# Binder mutations against an Arthrobacter DUF4259 domain-containing protein

Target sequence: MSIGRVADLEDAFPTLNITRAWGYLPFENDDAMDWLDTLDSGGAEAVREALSNAGAEYVAAPDGSIAIAAAEITSAAQGNPAVDLRDNAASWVAAHGAEIGPEDVELAVQAVTMVTGEDSELAELWDDAEEPEWRESLSDLSERLREALR

Starting minibinder: DEEDIADMSLEDIMELIDLRIYSKRFSPKERRIIRAQLYLMYRKFEKEVRKIAKKRGLDYDEVERELKIIFYRKMLELVEEAAEKIERKRRKRR

Modelled complex:
């Protein structure tokens, strides 16, 4: 096998990228934290885009992680923040939270449903890790989001 | 040695990575999380090898052999980065 063949094949491997997590909470992974760092200058459209990434037929782990982070920001914008919401997320909510409306909350509920569903890499990962707290934390998030709806 | 990796079975590579996990100061819970991530990478690697072999008309074992080194590097990256992030979290909690 030639080194040239290996170089040609390396570009075929973007699908090996997975979310790098150190815990199950919404911001305990690199994808959520990196996304949050980019959110700084964005308004509610950046949140909506992140939520929509979980709308695919199959949800890759990075897209799921980002969608969950966006759902937590959506919940916080509706007055239902997680206890451990990151300071920069809270700052974004103070600056832009009024831009979040009921349609965004509905999109967030759908995103959480998709990420906890059968066609989600994150669901596969956390079930394999035998960490039921992941599903419990997302059930709590879903309930906080649904409280914001009427 | 990366050339030695290409000659190892995937099972032996996973055992080598497991030794790297035990060299770090992970809790039992943290080890389960990291292993679950590596398992997902392994399933994605096998799917990608099949896809490449089919698309290019190549033998599965030849494609797998060429890609083992990349797979190994990405697994090591995951373990090392997880260790750094977890150590930072522990310091903030104290």
């Amino acid at each position: 096998m030639s080194i040239g063949r290996v170089a040609d094949l390396e570009d075929a491997f973007p699908t090996l990228n997975i979310t790098r997590a150190w815990g199950y909470l919404p911001f305990e992974n690199d994808d959520a934290m990196d996304w949050l760092d980019t959110l700084d200058s964005g308004g509610a459209e950046a949140v909506r885009e992140a939520l929509s990434n979980a709308g695919a037929e199959y949800v890759a782990a990075p897209d799921g992680s980002i969608a969950i982070a966006a759902a937590e920001i959506t919940s916080a914008a509706q007055g239902n923040p997680a206890v451990d919401l990151r300071d920069n997320a809270a700052s974004w909510v103070a600056a832009h939270g009024a831009e979040i409306g009921p349609e965004d909350v509905e999109l967030a509920v759908q995103a959480v449903t998709m990420v906890t569903g059968e066609d989600s890499e994150l669901a596969e990962l956390w079930d394999d890790a035998e960490e039921p707290e992941w599903r419990e934390s997302l059930s709590d998030l879903s309930e906080r989001l649904r409280e914001a709806l009427r | 040695d990366e050339e030695d990796i290409a000659d190892m079975s995937l099972e032996d590579i996973m055992e080598l990575i497991d030794l790297r996990i035990y060299s770090k100061r992970f809790s039992p819970k943290e080890r389960r999380i990291i292993r679950a991530q590596l398992y997902l990478m392994y399933r994605k690697f096998e799917k990608e090898v099949r896809k490449i072999a089919k698309k290019r008309g190549l033998d599965y074992d030849e494609v797998e052999r060429e890609l083992k080194i990349i797979f190994y590097r990405k697994m090591l990256e995951l373990v090392e980065e997880a260790a750094e992030k977890i150590e930072r979290k522990r310091r903030k909690r104290r």

All structures and binding outcomes here are computed predictions, not measurements.

## A36Q, I52L, R73L

In the starting binder, Ala36 rests on target Leu125, Asp128 and Ala129, Ile52 touches Ala12, and Arg73 forms a salt bridge with Glu10. Together, A36Q, I52L and R73L appear to impair predicted binding. The variant has no reliable pose, so crowding at position 36 and the lost charge pair are only possible causes. The starting design remains the current lead.

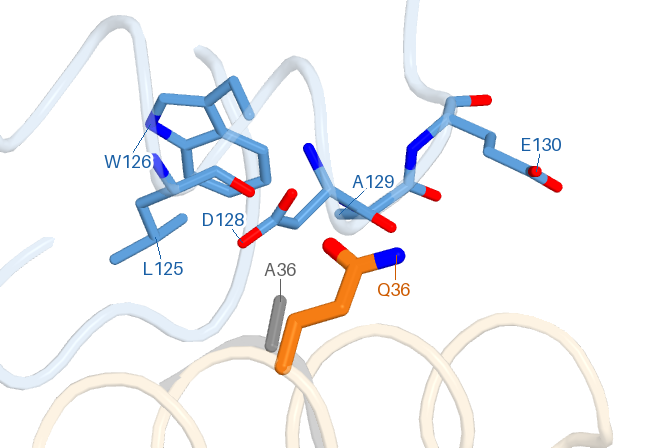
A36Q laid onto the earlier pose near target Leu125, Asp128 and Ala129, with the old side chain gray, the new one orange and target residues blue. These views use one predicted model apiece and draw its polar contacts as dashes; the text counts only contacts that most of the models share.

## I33L

Binder Ile33, in helix 3, packs against target Trp126. With I33L, the binder is predicted to bind more tightly. Leucine reaches both Trp126 and Trp22, suggesting that branching farther from the backbone suits these aromatic rings. This becomes the current lead.

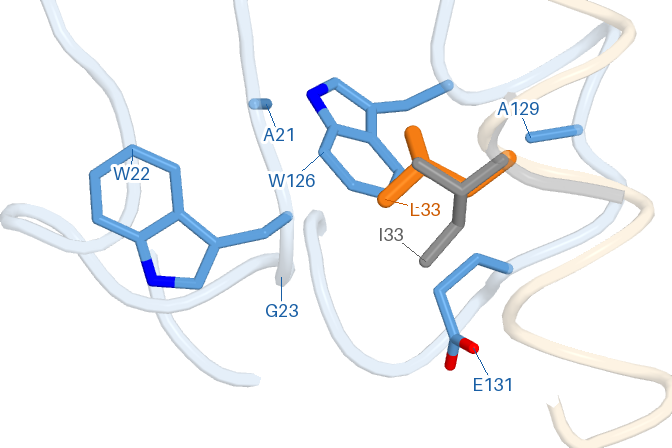
I33L with target Trp22 and Trp126.

## E3M, K29T, I86L

Binder Glu3 has no steady contact, Lys29 pairs with target Glu133, and Ile86 touches Trp22. Upon E3M, K29T and I86L, the complex is expected to form less readily. Thr29 meets target Trp126 and hydrogen-bonds to Glu131, while Leu86 adds Arg20. However, the pose shifts and binder Leu33 leaves Trp22, which may outweigh these gains. The current lead stays.

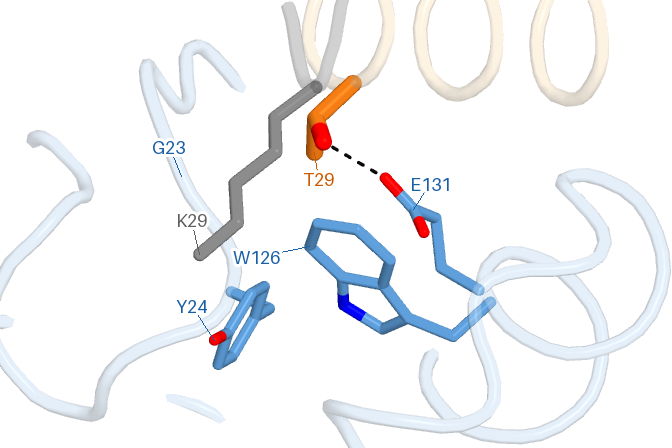
K29T near target Trp126 and Glu131, with the old binder laid onto the new pose.

## K29Y, L58F, I69V

Binder Lys29 pairs with target Glu133, loop residue Leu58 grazes Leu9, and Ile69 has no steady partner. With K29Y, L58F and I69V in place, the binder plausibly binds far worse, as modelled. No dependable pose emerges to show whether the two new rings are responsible. The mutations are dropped.

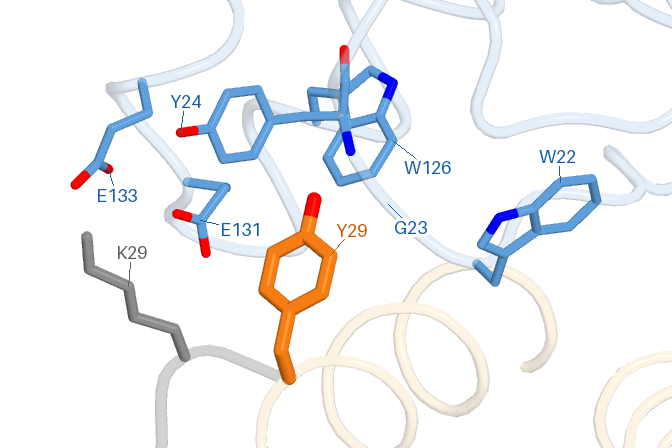
K29Y near target Trp126, Glu131 and Glu133.

## I52L, E62P, I70V

Binder Ile52 lies on target Ala12 and Phe13, Ile70 lies on Glu10 and Phe13, and Glu62 makes no lasting contact. The model suggests that I52L, E62P and I70V leave affinity much lower than before. The pose is uncertain, but proline could disturb helix 4, and both other mutations alter packing around target Phe13. The current lead stands.

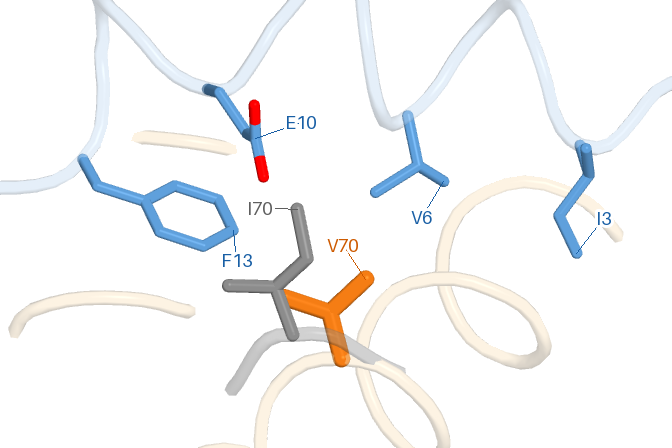
I70V near target Glu10 and Phe13.

## Q37H, R56I, E62N

Binder Gln37 hydrogen-bonds to the backbone of target Ala21 and touches Leu125. Arg56 brushes target Asp8, Leu9 and Ala12, while binder Glu62 has no steady contact. With Q37H, R56I and E62N, the binder's predicted hold loosens sharply. Without a trustworthy pose, the cause is unresolved. None is kept.

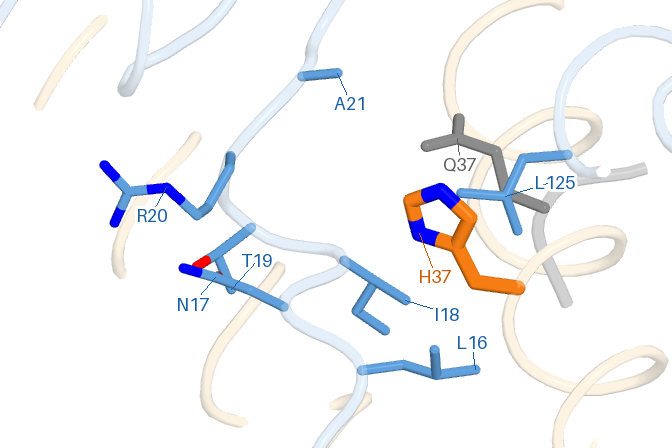
Q37H near target Ala21 and Leu125.

## E48G, K85Y, I86Y

Binder Glu48 touches target Phe13 and Pro14. In helix 4, Lys85 and Ile86 both contact target Trp22, and Lys85 also pairs with Asp30. E48G, K85Y and I86Y appear to improve predicted binding. Gly48 makes little contact, but both tyrosines pack against target Trp22, and Tyr86 hydrogen-bonds to its backbone. Aromatic packing may repay the lost salt bridge, though no mutation is tested alone. This is now the current lead.

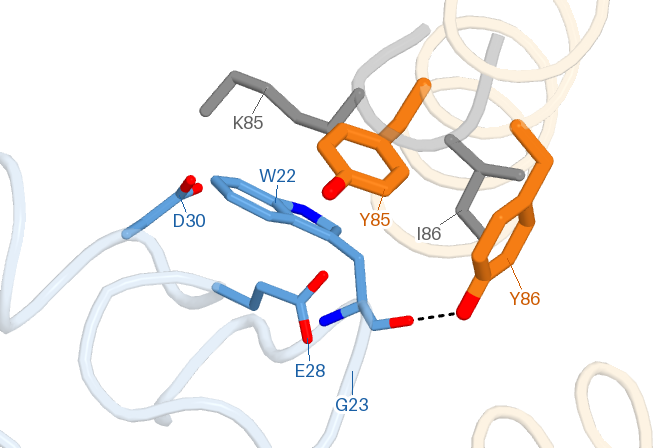
K85Y and I86Y with target Trp22 and Asp30.

## G48T, I52Y, R56F

Binder Gly48 skims target Phe13 and Thr15, Ile52 rests on Phe13, and Arg56 lightly meets Asp8, Leu9 and Ala12. With G48T, I52Y and R56F, the binder is expected to bind much less tightly. The new residues pack along the target from Asp8 to Phe13, but the pose shifts. Binder Lys29 loses its salt bridges and Leu33 loses target Trp22, so added bulk here may unseat distant contacts. The current lead stays.

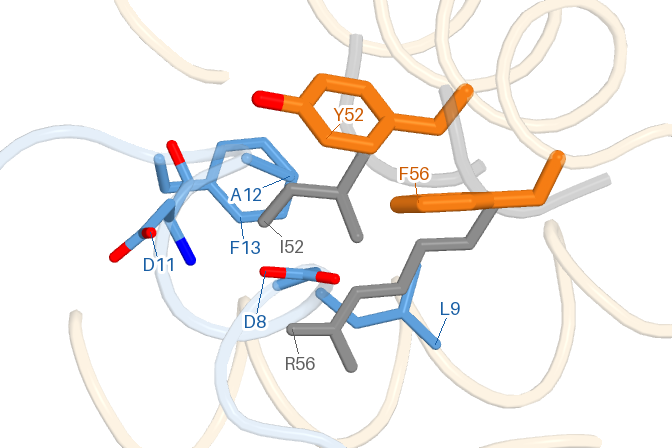
I52Y and R56F with target Asp8, Leu9 and Ala12.

## I52E

Binder Ile52 packs against target Phe13. Upon I52E, the complex is predicted to form less readily. Glutamate keeps that contact, but a charged group probably suits the ring less well than a hydrocarbon. Elsewhere, the salt bridge between binder Glu77 and target Arg20 disappears. Ile52 is retained.

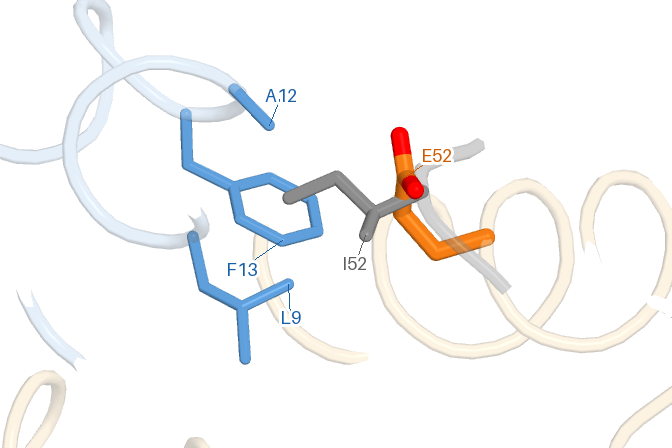
I52E beside target Phe13.

## L40I, K74R, K89R

Binder Leu40 touches target Glu121, Lys74 touches Leu16, and Lys89 pairs with Glu28. With L40I, K74R and K89R in place, the modelled binder plausibly binds better. In a shifted pose, Ile40 spans target Glu121, Glu124 and Leu125, Arg74 hydrogen-bonds to Asn17 and the Leu16 backbone, and Arg89 lies on Trp22. Broader packing and arginine's extra hydrogen-bond donors may both contribute. The variant becomes the current lead.

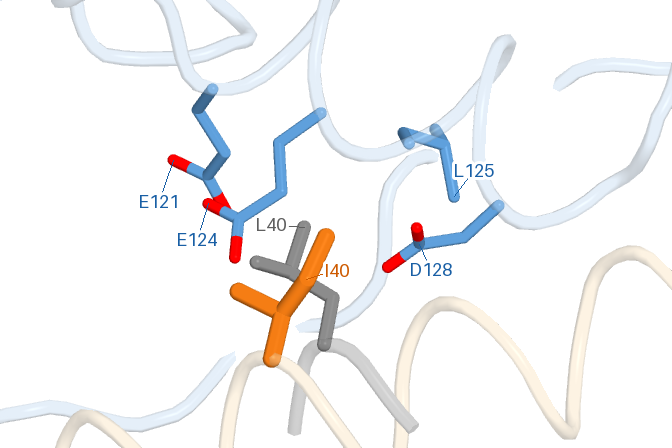
L40I with target Glu121, Glu124 and Leu125.

## L67H, I70V, R89N

Along helix 4, binder Leu67 contacts target Leu9, Ile70 contacts Glu10, and Arg89 contacts Trp22. The model suggests that L67H, I70V and R89N leave affinity lower than before. His67 and Val70 both touch target Leu9, and Asn89 still reaches Trp22. Smaller or more polar side chains may cover these hydrophobic residues less well. The mutations are set aside.

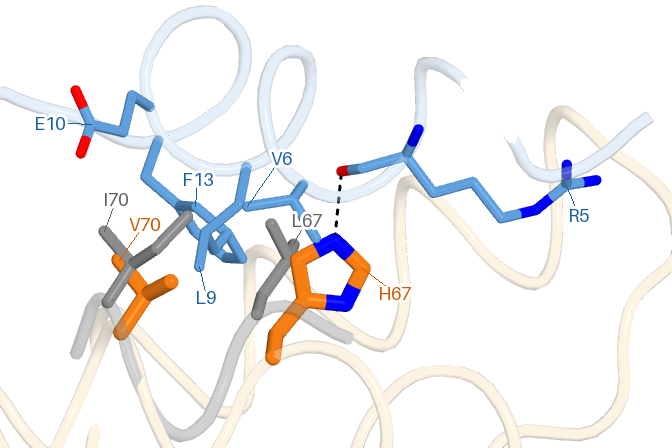
L67H and I70V near target Leu9 and Glu10.

## L58Y

Binder Leu58 packs against target Ile3. With L58Y, the computed hold on the target loosens. Tyrosine gives up Ile3 and only grazes Leu9, while binder Arg74 and Leu78 lose interactions with target Leu16. This loop may accommodate leucine better than a ring, consistent with the variant containing L58F. Leu58 stays.

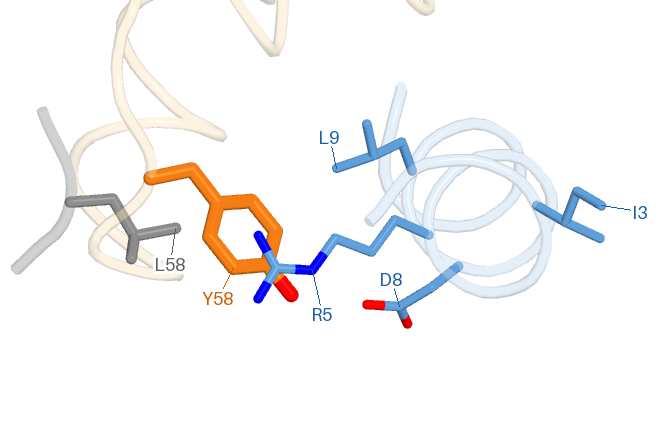
L58Y near target Ile3 and Leu9.

## R43I

Binder Arg43 forms salt bridges with target Glu124 and Asp128. R43I appears to impair predicted binding severely. Isoleucine finds no steady partner, and a new salt bridge between binder Lys51 and target Asp11 does not compensate. This lone mutation strongly suggests that the acidic pair needs a long, positive side chain opposite it. Arg43 is kept.

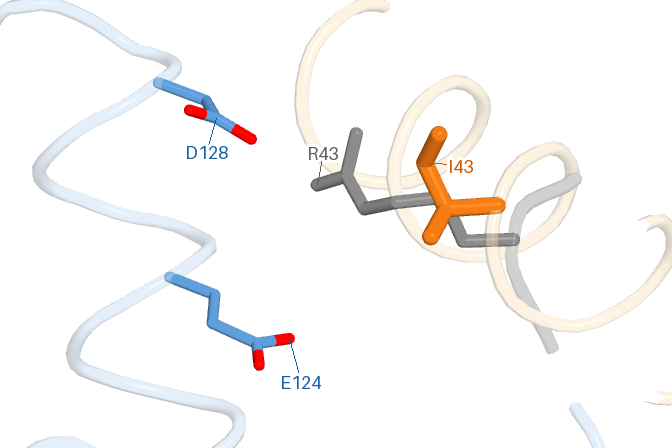
R43I with target Glu124 and Asp128.

## I40E, L58I, R89Y

Binder Ile40 lies against target Glu121, Glu124 and Leu125, Leu58 against Ile3, and Arg89 against Trp22. With I40E, L58I and R89Y, the binder is predicted to bind far less tightly. Glu40 puts negative charge beside both target glutamates, making repulsion a likely cause. Ile58 also loses target Ile3, while Tyr89 keeps Trp22. The current lead is unchanged.

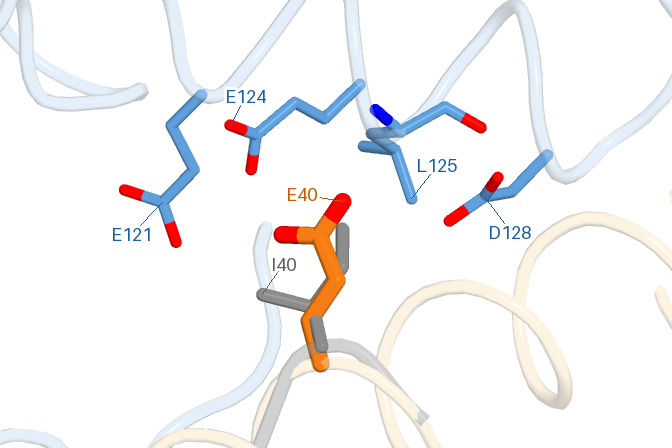
I40E with target Glu121, Glu124 and Leu125.

## R32E, L78I, Y86F

Binder Arg32 pairs with target Glu131, Leu78 covers Leu16, Asn17 and Ile18, and Tyr86 hydrogen-bonds to the Ala21 backbone. Upon R32E, L78I and Y86F, the complex is expected to form much less readily. Glu32 loses the salt bridge, Ile78 loses target Asn17, and Phe86 touches Trp22 but lacks the hydrogen bond. Any of these losses could matter. All three mutations are dropped.

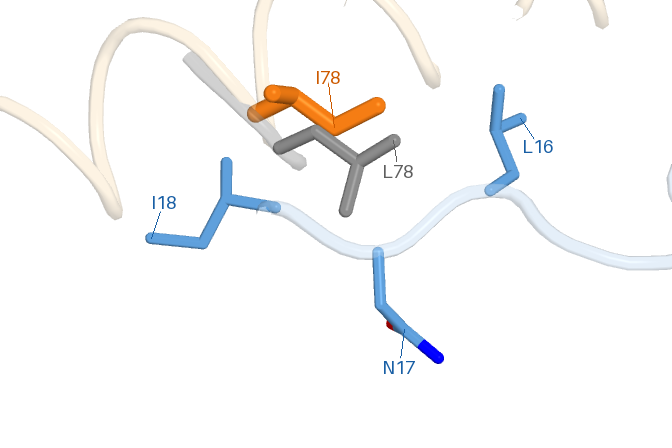
L78I with target Leu16, Asn17 and Ile18.

## K29L, Q37T, K44R

Binder Lys29 only brushes target Gly23, Tyr24 and Glu131. Gln37 contacts target Ile18, Thr19 and Leu125, while binder Lys44 touches Leu16 and pairs with Glu121. With K29L, Q37T and K44R in place, the binder plausibly binds better, by prediction. The pose shifts, placing Leu29 on target Trp126 and Thr37 on Leu16. Arg44 pairs with both Glu121 and Glu124, hydrogen-bonds to target Tyr58 and touches Pro14. Fuller charge pairing and hydrophobic cover may explain the gain. This becomes the current lead.

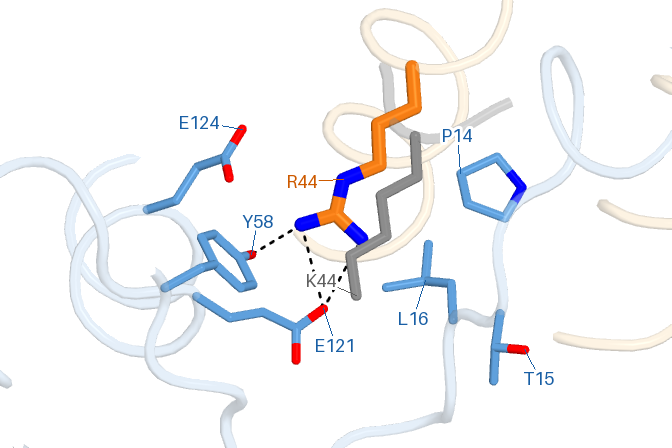
K44R with target Pro14, Tyr58, Glu121 and Glu124.

## T37Q, K55R, I70E

Binder Thr37 touches target Leu16, Lys55 pairs with Asp8 and Asp11, and Ile70 touches Phe13. The model suggests that T37Q, K55R and I70E leave affinity about where it was. Gln37 moves to target Ile18 and Leu125, Arg55 keeps both salt bridges, and Glu70 stays on Phe13. These positions may be tolerant, or the effects may cancel. The current lead is retained.

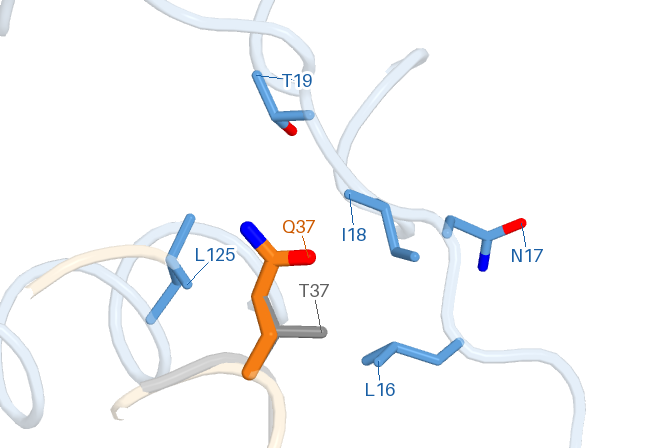
T37Q with target Leu16, Ile18 and Leu125.

## The final design

The best design carries K29L, I33L, Q37T, L40I, K44R, E48G, K74R, K85Y, I86Y and K89R. It has a confidently modelled interface and is predicted to bind far better than the start.

Final sequence: DEEDIADMSLEDIMELIDLRIYSKRFSPLERRLIRATLYIMYRRFEKGVRKIAKKRGLDYDEVERELKIIFYRRMLELVEEAAEYYERRRRKRR

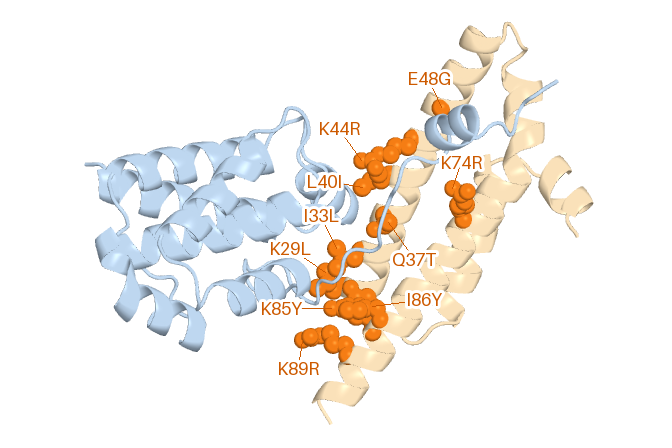
The whole final complex, with the target pale blue, the binder pale orange and side chains that differ from the start as orange spheres.

## What this target wants

The predictions favor positive charge along binder helix 3, facing the target's acidic residues. Arg43, opposite Glu124 and Asp128, has the clearest support. Binder Arg32 pairs with target Glu131, Arg44 with Glu121 and Glu124, and lysine or arginine at 55 with Asp8 and Asp11.

They also favor aliphatic packing: binder Leu29 and Leu33 on target Trp126, a small Ala36 beside Leu125, Ile40 on Leu16 and Leu125, and Leu58 on Ile3. Of these, only Leu33 and Leu58 are supported by single mutations. In helix 4, binder Leu67 and Phe71 meet target Phe13, and Leu78 meets Ile18. Tyrosines at 85 and 86 supply both packing and hydrogen bonds along the target loop from Ile18 to Ala21.

The predictions disfavor removing the charge at binder position 43, glutamate at 52 and tyrosine at 58. Less certainly, because other mutations accompany them, they disfavor acids at 32 and 40 and added bulk at 52 and 56.